The target is a NUDIX domain-containing protein from Acetobacteraceae.

Target sequence: MSANMTLAGAVLSIVVRNGRMLLICRRNPPDQGLWGFPGGRIEYGESYLDAAARELREETGFETHAEGTLTAFDLIDRDGNGHIRFHYLIVAVKCHDNGWTRITAGDDACEVGWFDLAQVRANPAAFSPGLLELGELALSDRGIAPWPVATQNRAPGDHTKHRTESMLS

Starting minibinder sequence: VKRDEDGRPYREVTKTFRIFGRQITITVFFYVDPDDEDEEKEQERIAKRLAKRIQRNAEAYIRRNR

All structures are computed rather than measured, as is every verdict on whether a mutation helps binding, harms it or leaves it intact.

The first candidate carries D6E and R49Y. The binder's loop residue D6 has no lasting target contact, while R49, in its first helix, forms salt bridges with the target's E133 and E136. The pair is predicted to weaken binding severely, so the starting design remains the incumbent, the best so far. No reliable bound arrangement emerges. A rigid aromatic ring may fit poorly beside these glutamates, though D6E could also contribute.

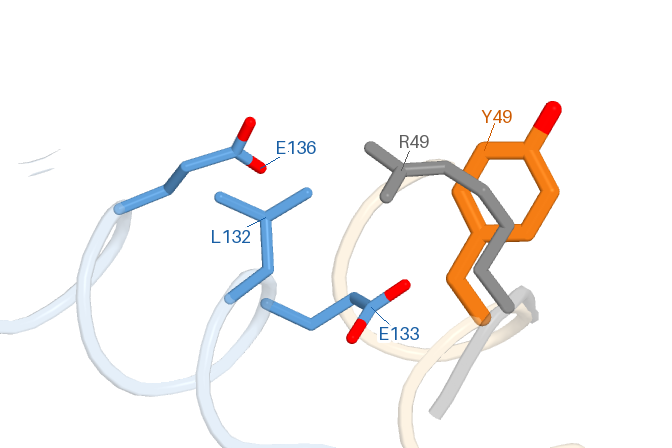
R49Y beside target residues L132, E133 and E136, with the old side chain gray, the new one orange and the target's residues blue. Only one of the repeated predictions is pictured each time, with dashes for its possible hydrogen bonds; the text follows the consensus of the predictions, so the two can differ.

Next come I24K and L50Y. On the binder's third strand, I24 rests against the target's L75 and D77; on its helix, L50 meets the target's E133 and L134. The result is a large predicted loss, again without a dependable model of the complex. Charge at the former site or bulk at the latter could disrupt close packing.

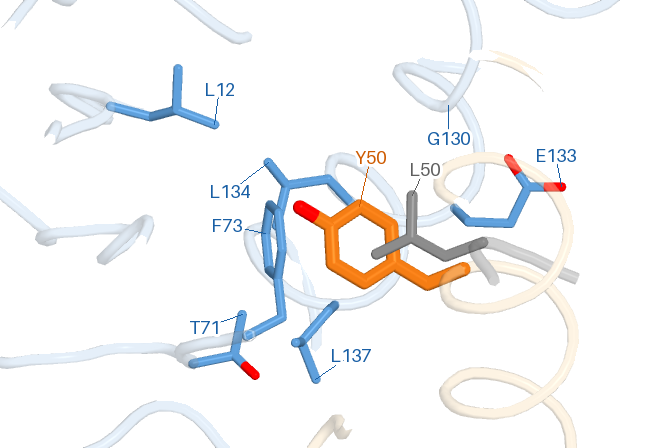
L50Y among target residues including F73, G130, E133, L134 and L137.

R8L is then paired with R49Y. R8, on the binder's second strand, forms a salt bridge with the target's D141 and lies against G143, while R49 engages the target's glutamates. These mutations are predicted to impair binding greatly. The binder cannot be placed with confidence, and although tyrosine 49 recurs, the leucine may share responsibility.

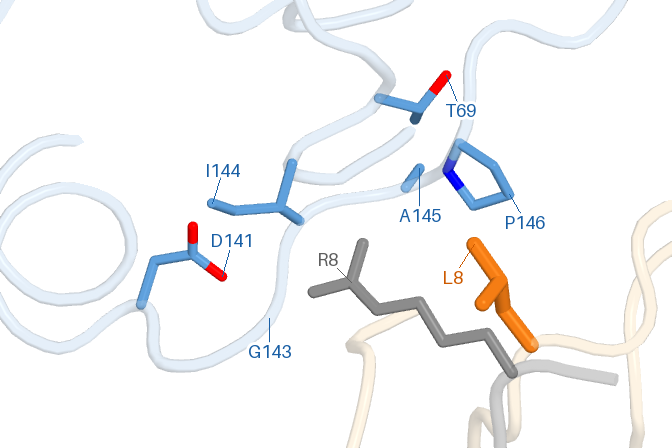
R8L near target residues T69, D141 and I144, with the variant laid onto the earlier design's pose.

R8Q and V28K alter that same D141 partner and a third-strand valine that contacts the target's F73. A steep predicted loss follows, and the binder's position is unresolved. Lysine plausibly makes a poor neighbour for the aromatic ring, but its effect cannot be separated from removing the arginine.

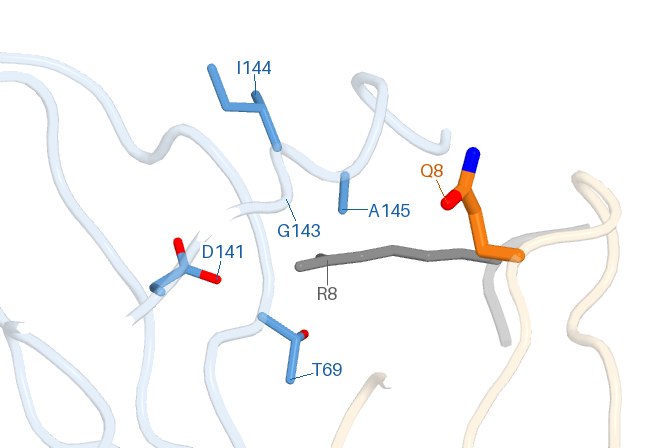
R8Q near target residues T69, D141 and I144, with the variant superimposed on the earlier design's pose.

Q23E and F29R both lie on the binder's third strand. Q23 shares backbone hydrogen bonding with the target's R78; F29 does so with T71 and A72, and also leans on A72. The combination is predicted to improve binding and becomes the incumbent. The backbone bonds survive, although the packing against A72 disappears, as do binder R8's contacts with D141 and G143. These changes do not explain the gain, but they suggest that strand pairing here tolerates different side chains.

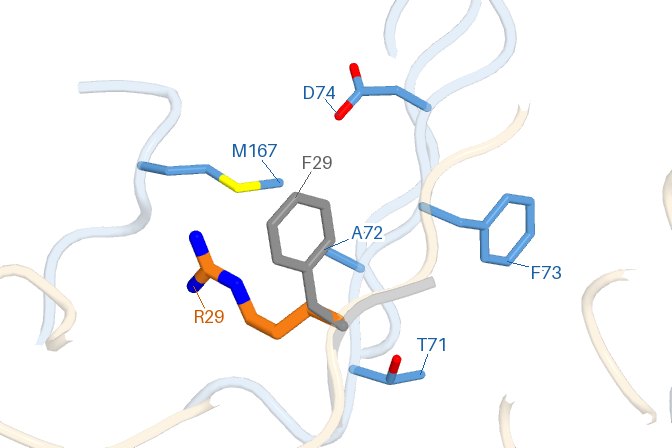
F29R alongside target residues T71, A72, F73 and D74.

E40S and R53S shorten side chains on the binder's helix. E40 has no persistent partner, whereas R53 touches the target's G130 and forms a salt bridge with E133. This candidate is predicted to boost binding, and both serines are carried forward. S40 stays clear of the target, and S53 hydrogen-bonds to E133. A compact polar group may satisfy the glutamate with less crowding, though E40S could also contribute.

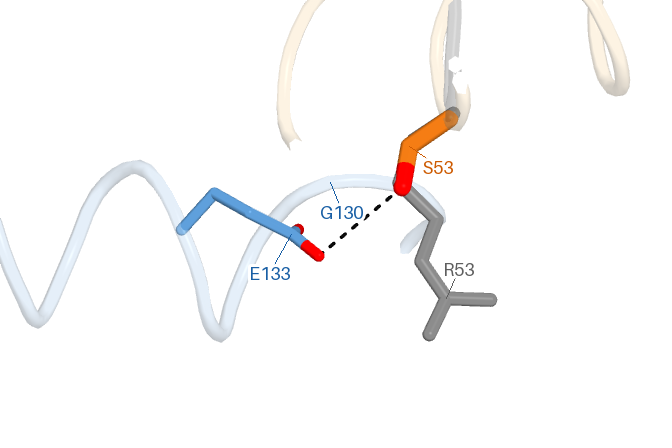
R53S next to target residues G130 and E133.

The following candidate combines R8G with R49Y. In the incumbent, R8 hydrogen-bonds to the target's T69 backbone and again pairs with D141; R49 still bridges to E133 and E136. Binding is predicted to diminish sharply. G8 merely grazes the target's W147, which binder P9 now contacts, and Y49 touches E133 without salt bridges. Binder Y31 also loses the target's L70, and Q43 its hydrogen bond to S140, suggesting a disturbance beyond the mutated sites.

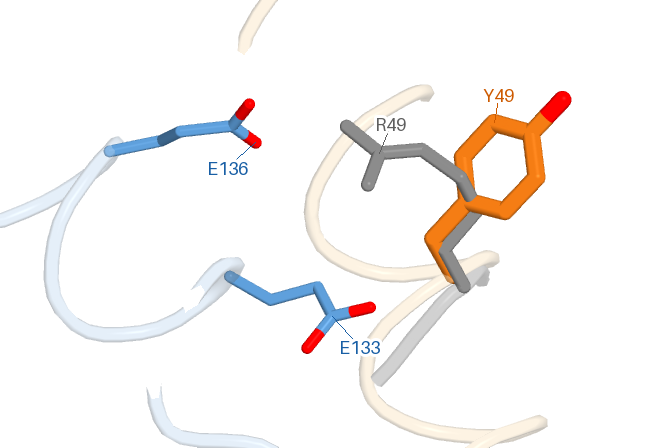
R49Y facing target residues E133 and E136.

R8D and I46A replace the arginine that reaches T69 and D141 and a helical isoleucine seated against the target's E133, E136 and L137. They are predicted to weaken binding. D8 finds no stable partner, and A46 retains only L137. The binder's R49 loses its salt bridge to E133, and L50 its contact with G130. Thinner packing between the helices and an acid near D141 are both plausible causes.

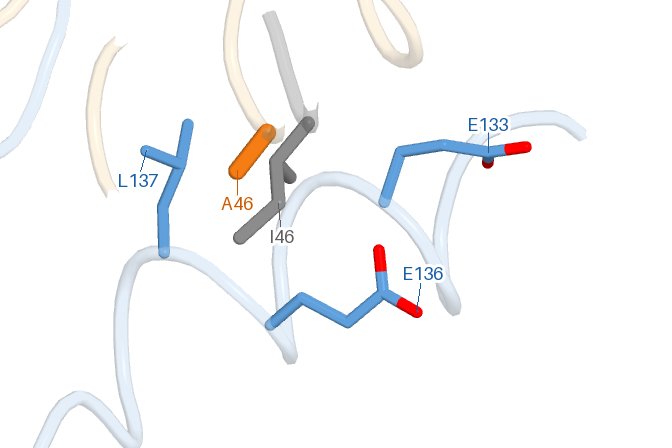
I46A opposite target residues E133, E136 and L137.

E5G and I54R change a binder loop residue hydrogen-bonded to the target's Y48 and a helical residue resting on its F73. The outcome is a predicted loss. G5 gives up the hydrogen bond, while R54 still meets F73, now joined by binder L50. Binder S53 switches from the target's E133 to the G130 backbone. The helix may be adjusting to a charge in nonpolar surroundings, although the lost loop contact could matter too.

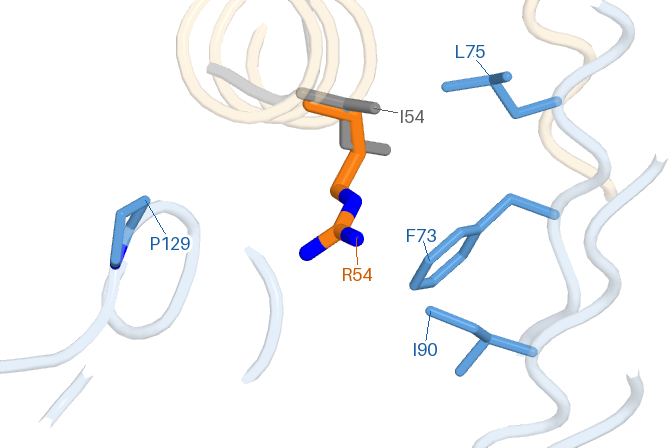
I54R amid target residues F73, L75, I90 and P129.

P34L and D35S fall in a binder loop, at positions without sustained target contacts. Predicted binding is essentially unchanged, and the incumbent stays. Neither new side chain finds a regular partner, which probably explains the tolerance.

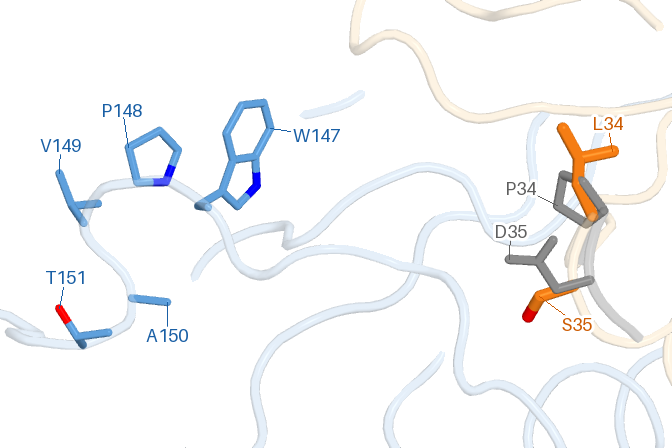
P34L and D35S with the target stretch from W147 to T151.

I24V trims the strand residue lying against the target's L75 and D77, and Q43L replaces the helical residue hydrogen-bonded to its S140. Together they are predicted to preserve binding, and neither is adopted. V24 keeps the same neighbours, while L43 only brushes L137 and S140. A smaller branched side chain appears sufficient at 24, and the S140 bond seems dispensable.

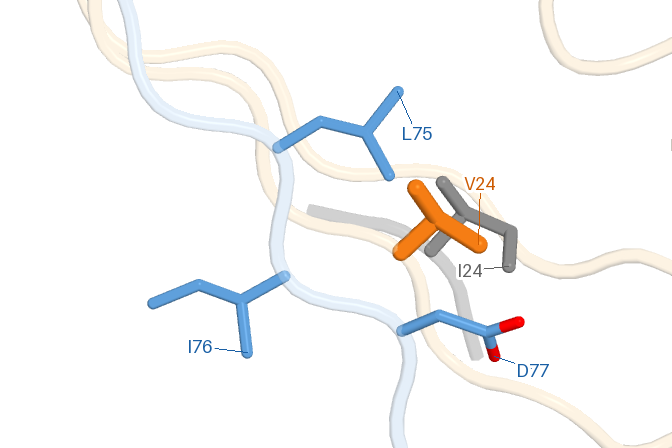
I24V beside target residues L75, I76 and D77.

D35K reverses a binder loop charge that has no steady partner, while R49A removes the arginine paired with the target's E133 and E136. The prediction shows little change, leaving the incumbent in place. K35 remains unengaged, and A49 touches E133 without salt bridges. Those bridges therefore seem optional, so any harm from tyrosine 49 more likely reflects its shape or bulk.

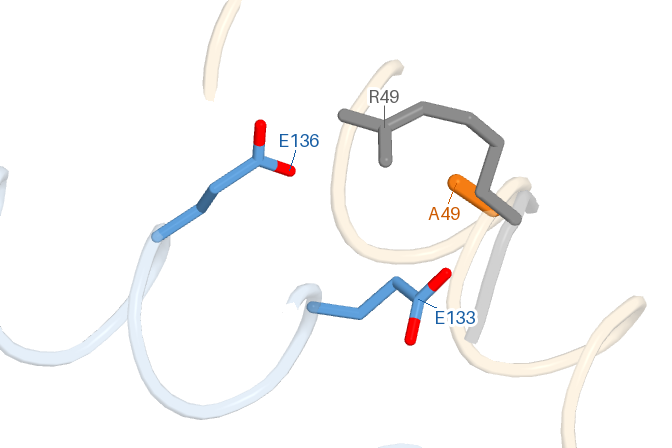
R49A near target residues E133 and E136.

R8Q returns with I24R, altering the binder's contacts with T69 and D141 and with L75 and D77, respectively. The pair is predicted to impair binding substantially. Q8 has no lasting contact, and binder R22 parts from the target's R85. R24 keeps its neighbours and even adds a salt bridge to D77. As with lysine, a long charged side chain may suit this site poorly, but both such candidates carry another mutation.

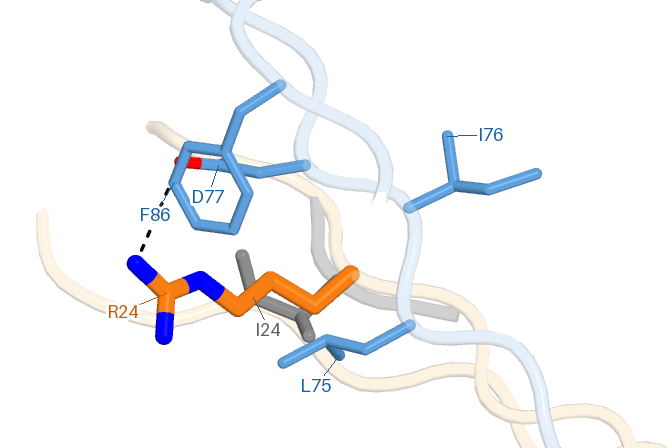
I24R among target residues L75, I76, D77 and F86.

D36E lengthens a binder loop residue salt-bridged to the target's R142, and L50V shortens the leucine nestled against its G130, E133 and L134. A large predicted loss results. The binder shifts, E36 loses R142, and V50 reaches only E133. That glutamate also loses its packing with binder I46, salt bridge with R49 and hydrogen bond with S53. Leucine may be needed to seat the helix, though the broken loop bridge is another explanation.

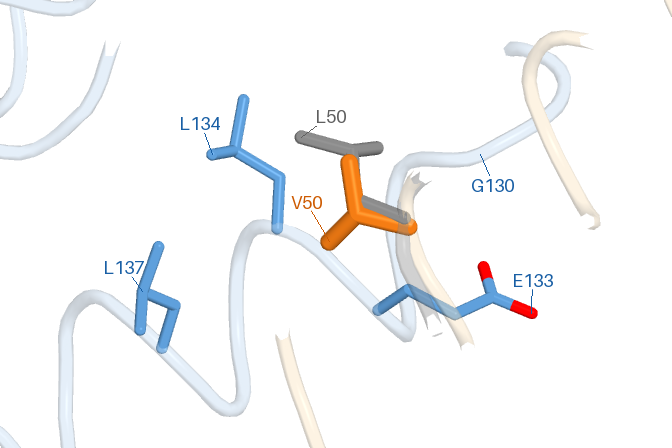
L50V opposite target residues G130, E133, L134 and L137.

I46L and R49Y change helical neighbours that both contact the target's E133 and E136, with I46 also reaching L137. They are predicted to diminish binding. L46 no longer touches E133, Y49 touches it without salt bridges, and binder L50 loses G130. Every candidate containing tyrosine 49 has fared worse, which casts suspicion on the ring without clearing its companion mutations.

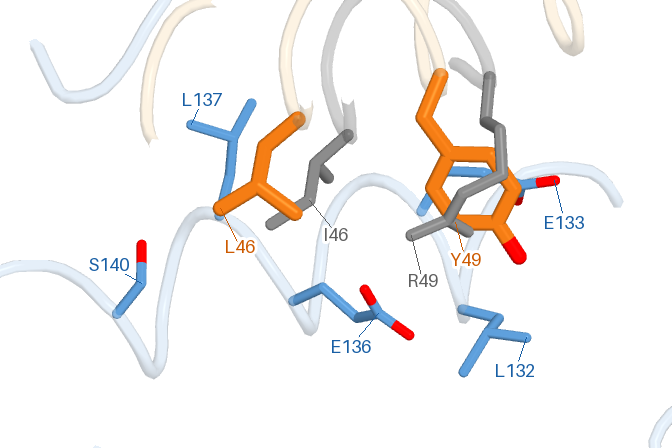
I46L and R49Y facing target residues L132, E133, E136, L137 and S140.

E39D and Q43K also lie on the binder's helix, where E39 skims the target's S140 and R142 and Q43 hydrogen-bonds to S140. This pair is predicted to strengthen binding and becomes the incumbent. D39 just reaches R142, while K43 exchanges the hydrogen bond for packing against L137. Lysine's long hydrocarbon stem may cover that leucine better than glutamine or leucine does, although neither mutation is tested alone.

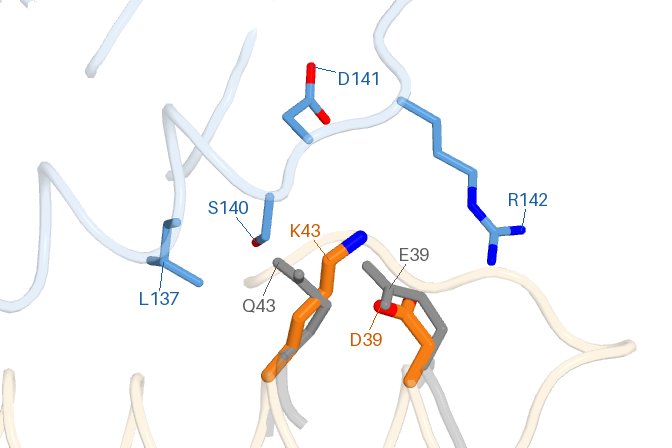
E39D and Q43K near target residues L137, S140, D141 and R142.

R22V and R49P come next. Binder R22 forms a salt bridge with the target's D77 and lies against the like-charged R85, while R49 pairs with E133 and E136. The predicted loss is severe, and no trustworthy complex is obtained. Since alanine is tolerated at 49, proline's tendency to break helices is a likely cause, possibly compounded by removing the D77 partner.

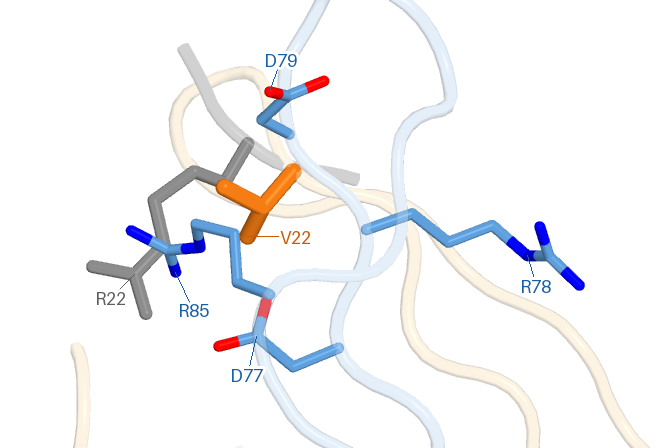
R22V beside target residues D77, R78, D79 and R85.

V28I enlarges the strand residue against the target's F73, and N57A shortens a helical residue against its P129. Binding is predicted to stay about level, so the incumbent is retained. Both contacts persist, suggesting room for an extra methyl group at 28 and little need for the amide at 57.

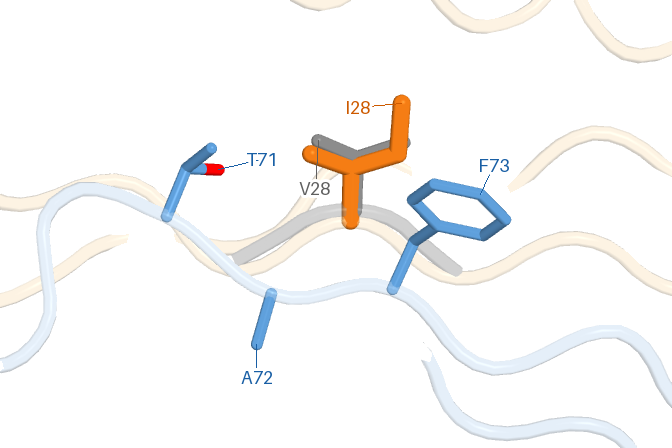
V28I next to target residues T71, A72 and F73.

E23D is combined with V28I, at binder positions that meet the target's R78 backbone and F73 ring, respectively. No appreciable predicted gain or loss results, and neither mutation is kept. D23 maintains the backbone bonding and I28 the aromatic contact, so both changes appear to conserve what these positions supply.

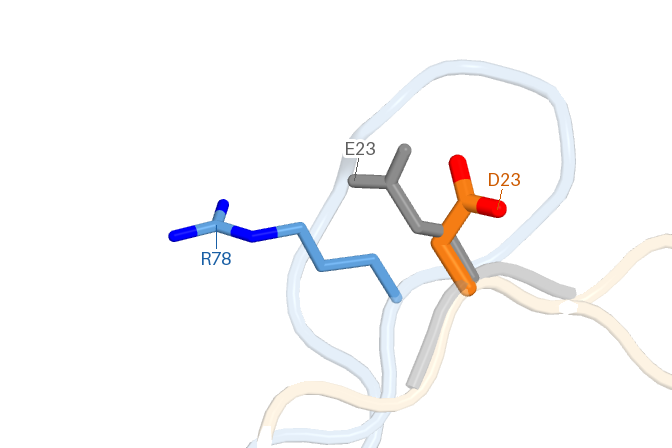
E23D alongside target residue R78.

The best design overall carries Q23E, F29R, E39D, E40S, Q43K and R53S. It is predicted to bind far better than the starting design, with a confidently modelled interface.

Final sequence: VKRDEDGRPYREVTKTFRIFGREITITVRFYVDPDDEDDSKEKERIAKRLAKSIQRNAEAYIRRNR

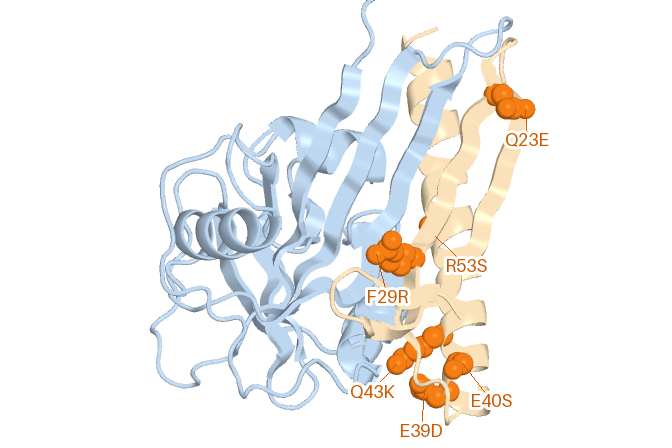
The final complex, with the target pale blue, the binder pale orange and side chains that differ from the start shown as orange spheres.

The predictions favor a binder that pairs a strand with the target's T71 to R78 segment and lays a helix against E133 to L137. Binder positions 23, 25, 27 and 29 supply the backbone hydrogen bonds, and charged side chains are accepted at 23 and 29. Between them, nonpolar residues cover the target's L75 and F73: isoleucine or valine at 24 and 28, and isoleucine at the untested position 26.

On the binder's helix, the predictions favor keeping I46 and L50 against the target's E133, L134 and L137, and I54 against F73. A small polar serine at 53 and lysine at 43 belong to improved candidates, while 49 accepts arginine or alanine. At the edges, binder R8 near the target's T69, R22 near D77, and D33 and D36 near R142 are best retained, although D33 is never varied.

Candidates with predicted losses caution against positive charges at binder positions 24, 28 and 54, resizing or reshaping 46 and 50, and tyrosine or proline at 49. Because all mutations come in pairs, these preferences remain inferences, but they point to backbone pairing and well-fitted nonpolar side chains as more dependable than additional salt bridges.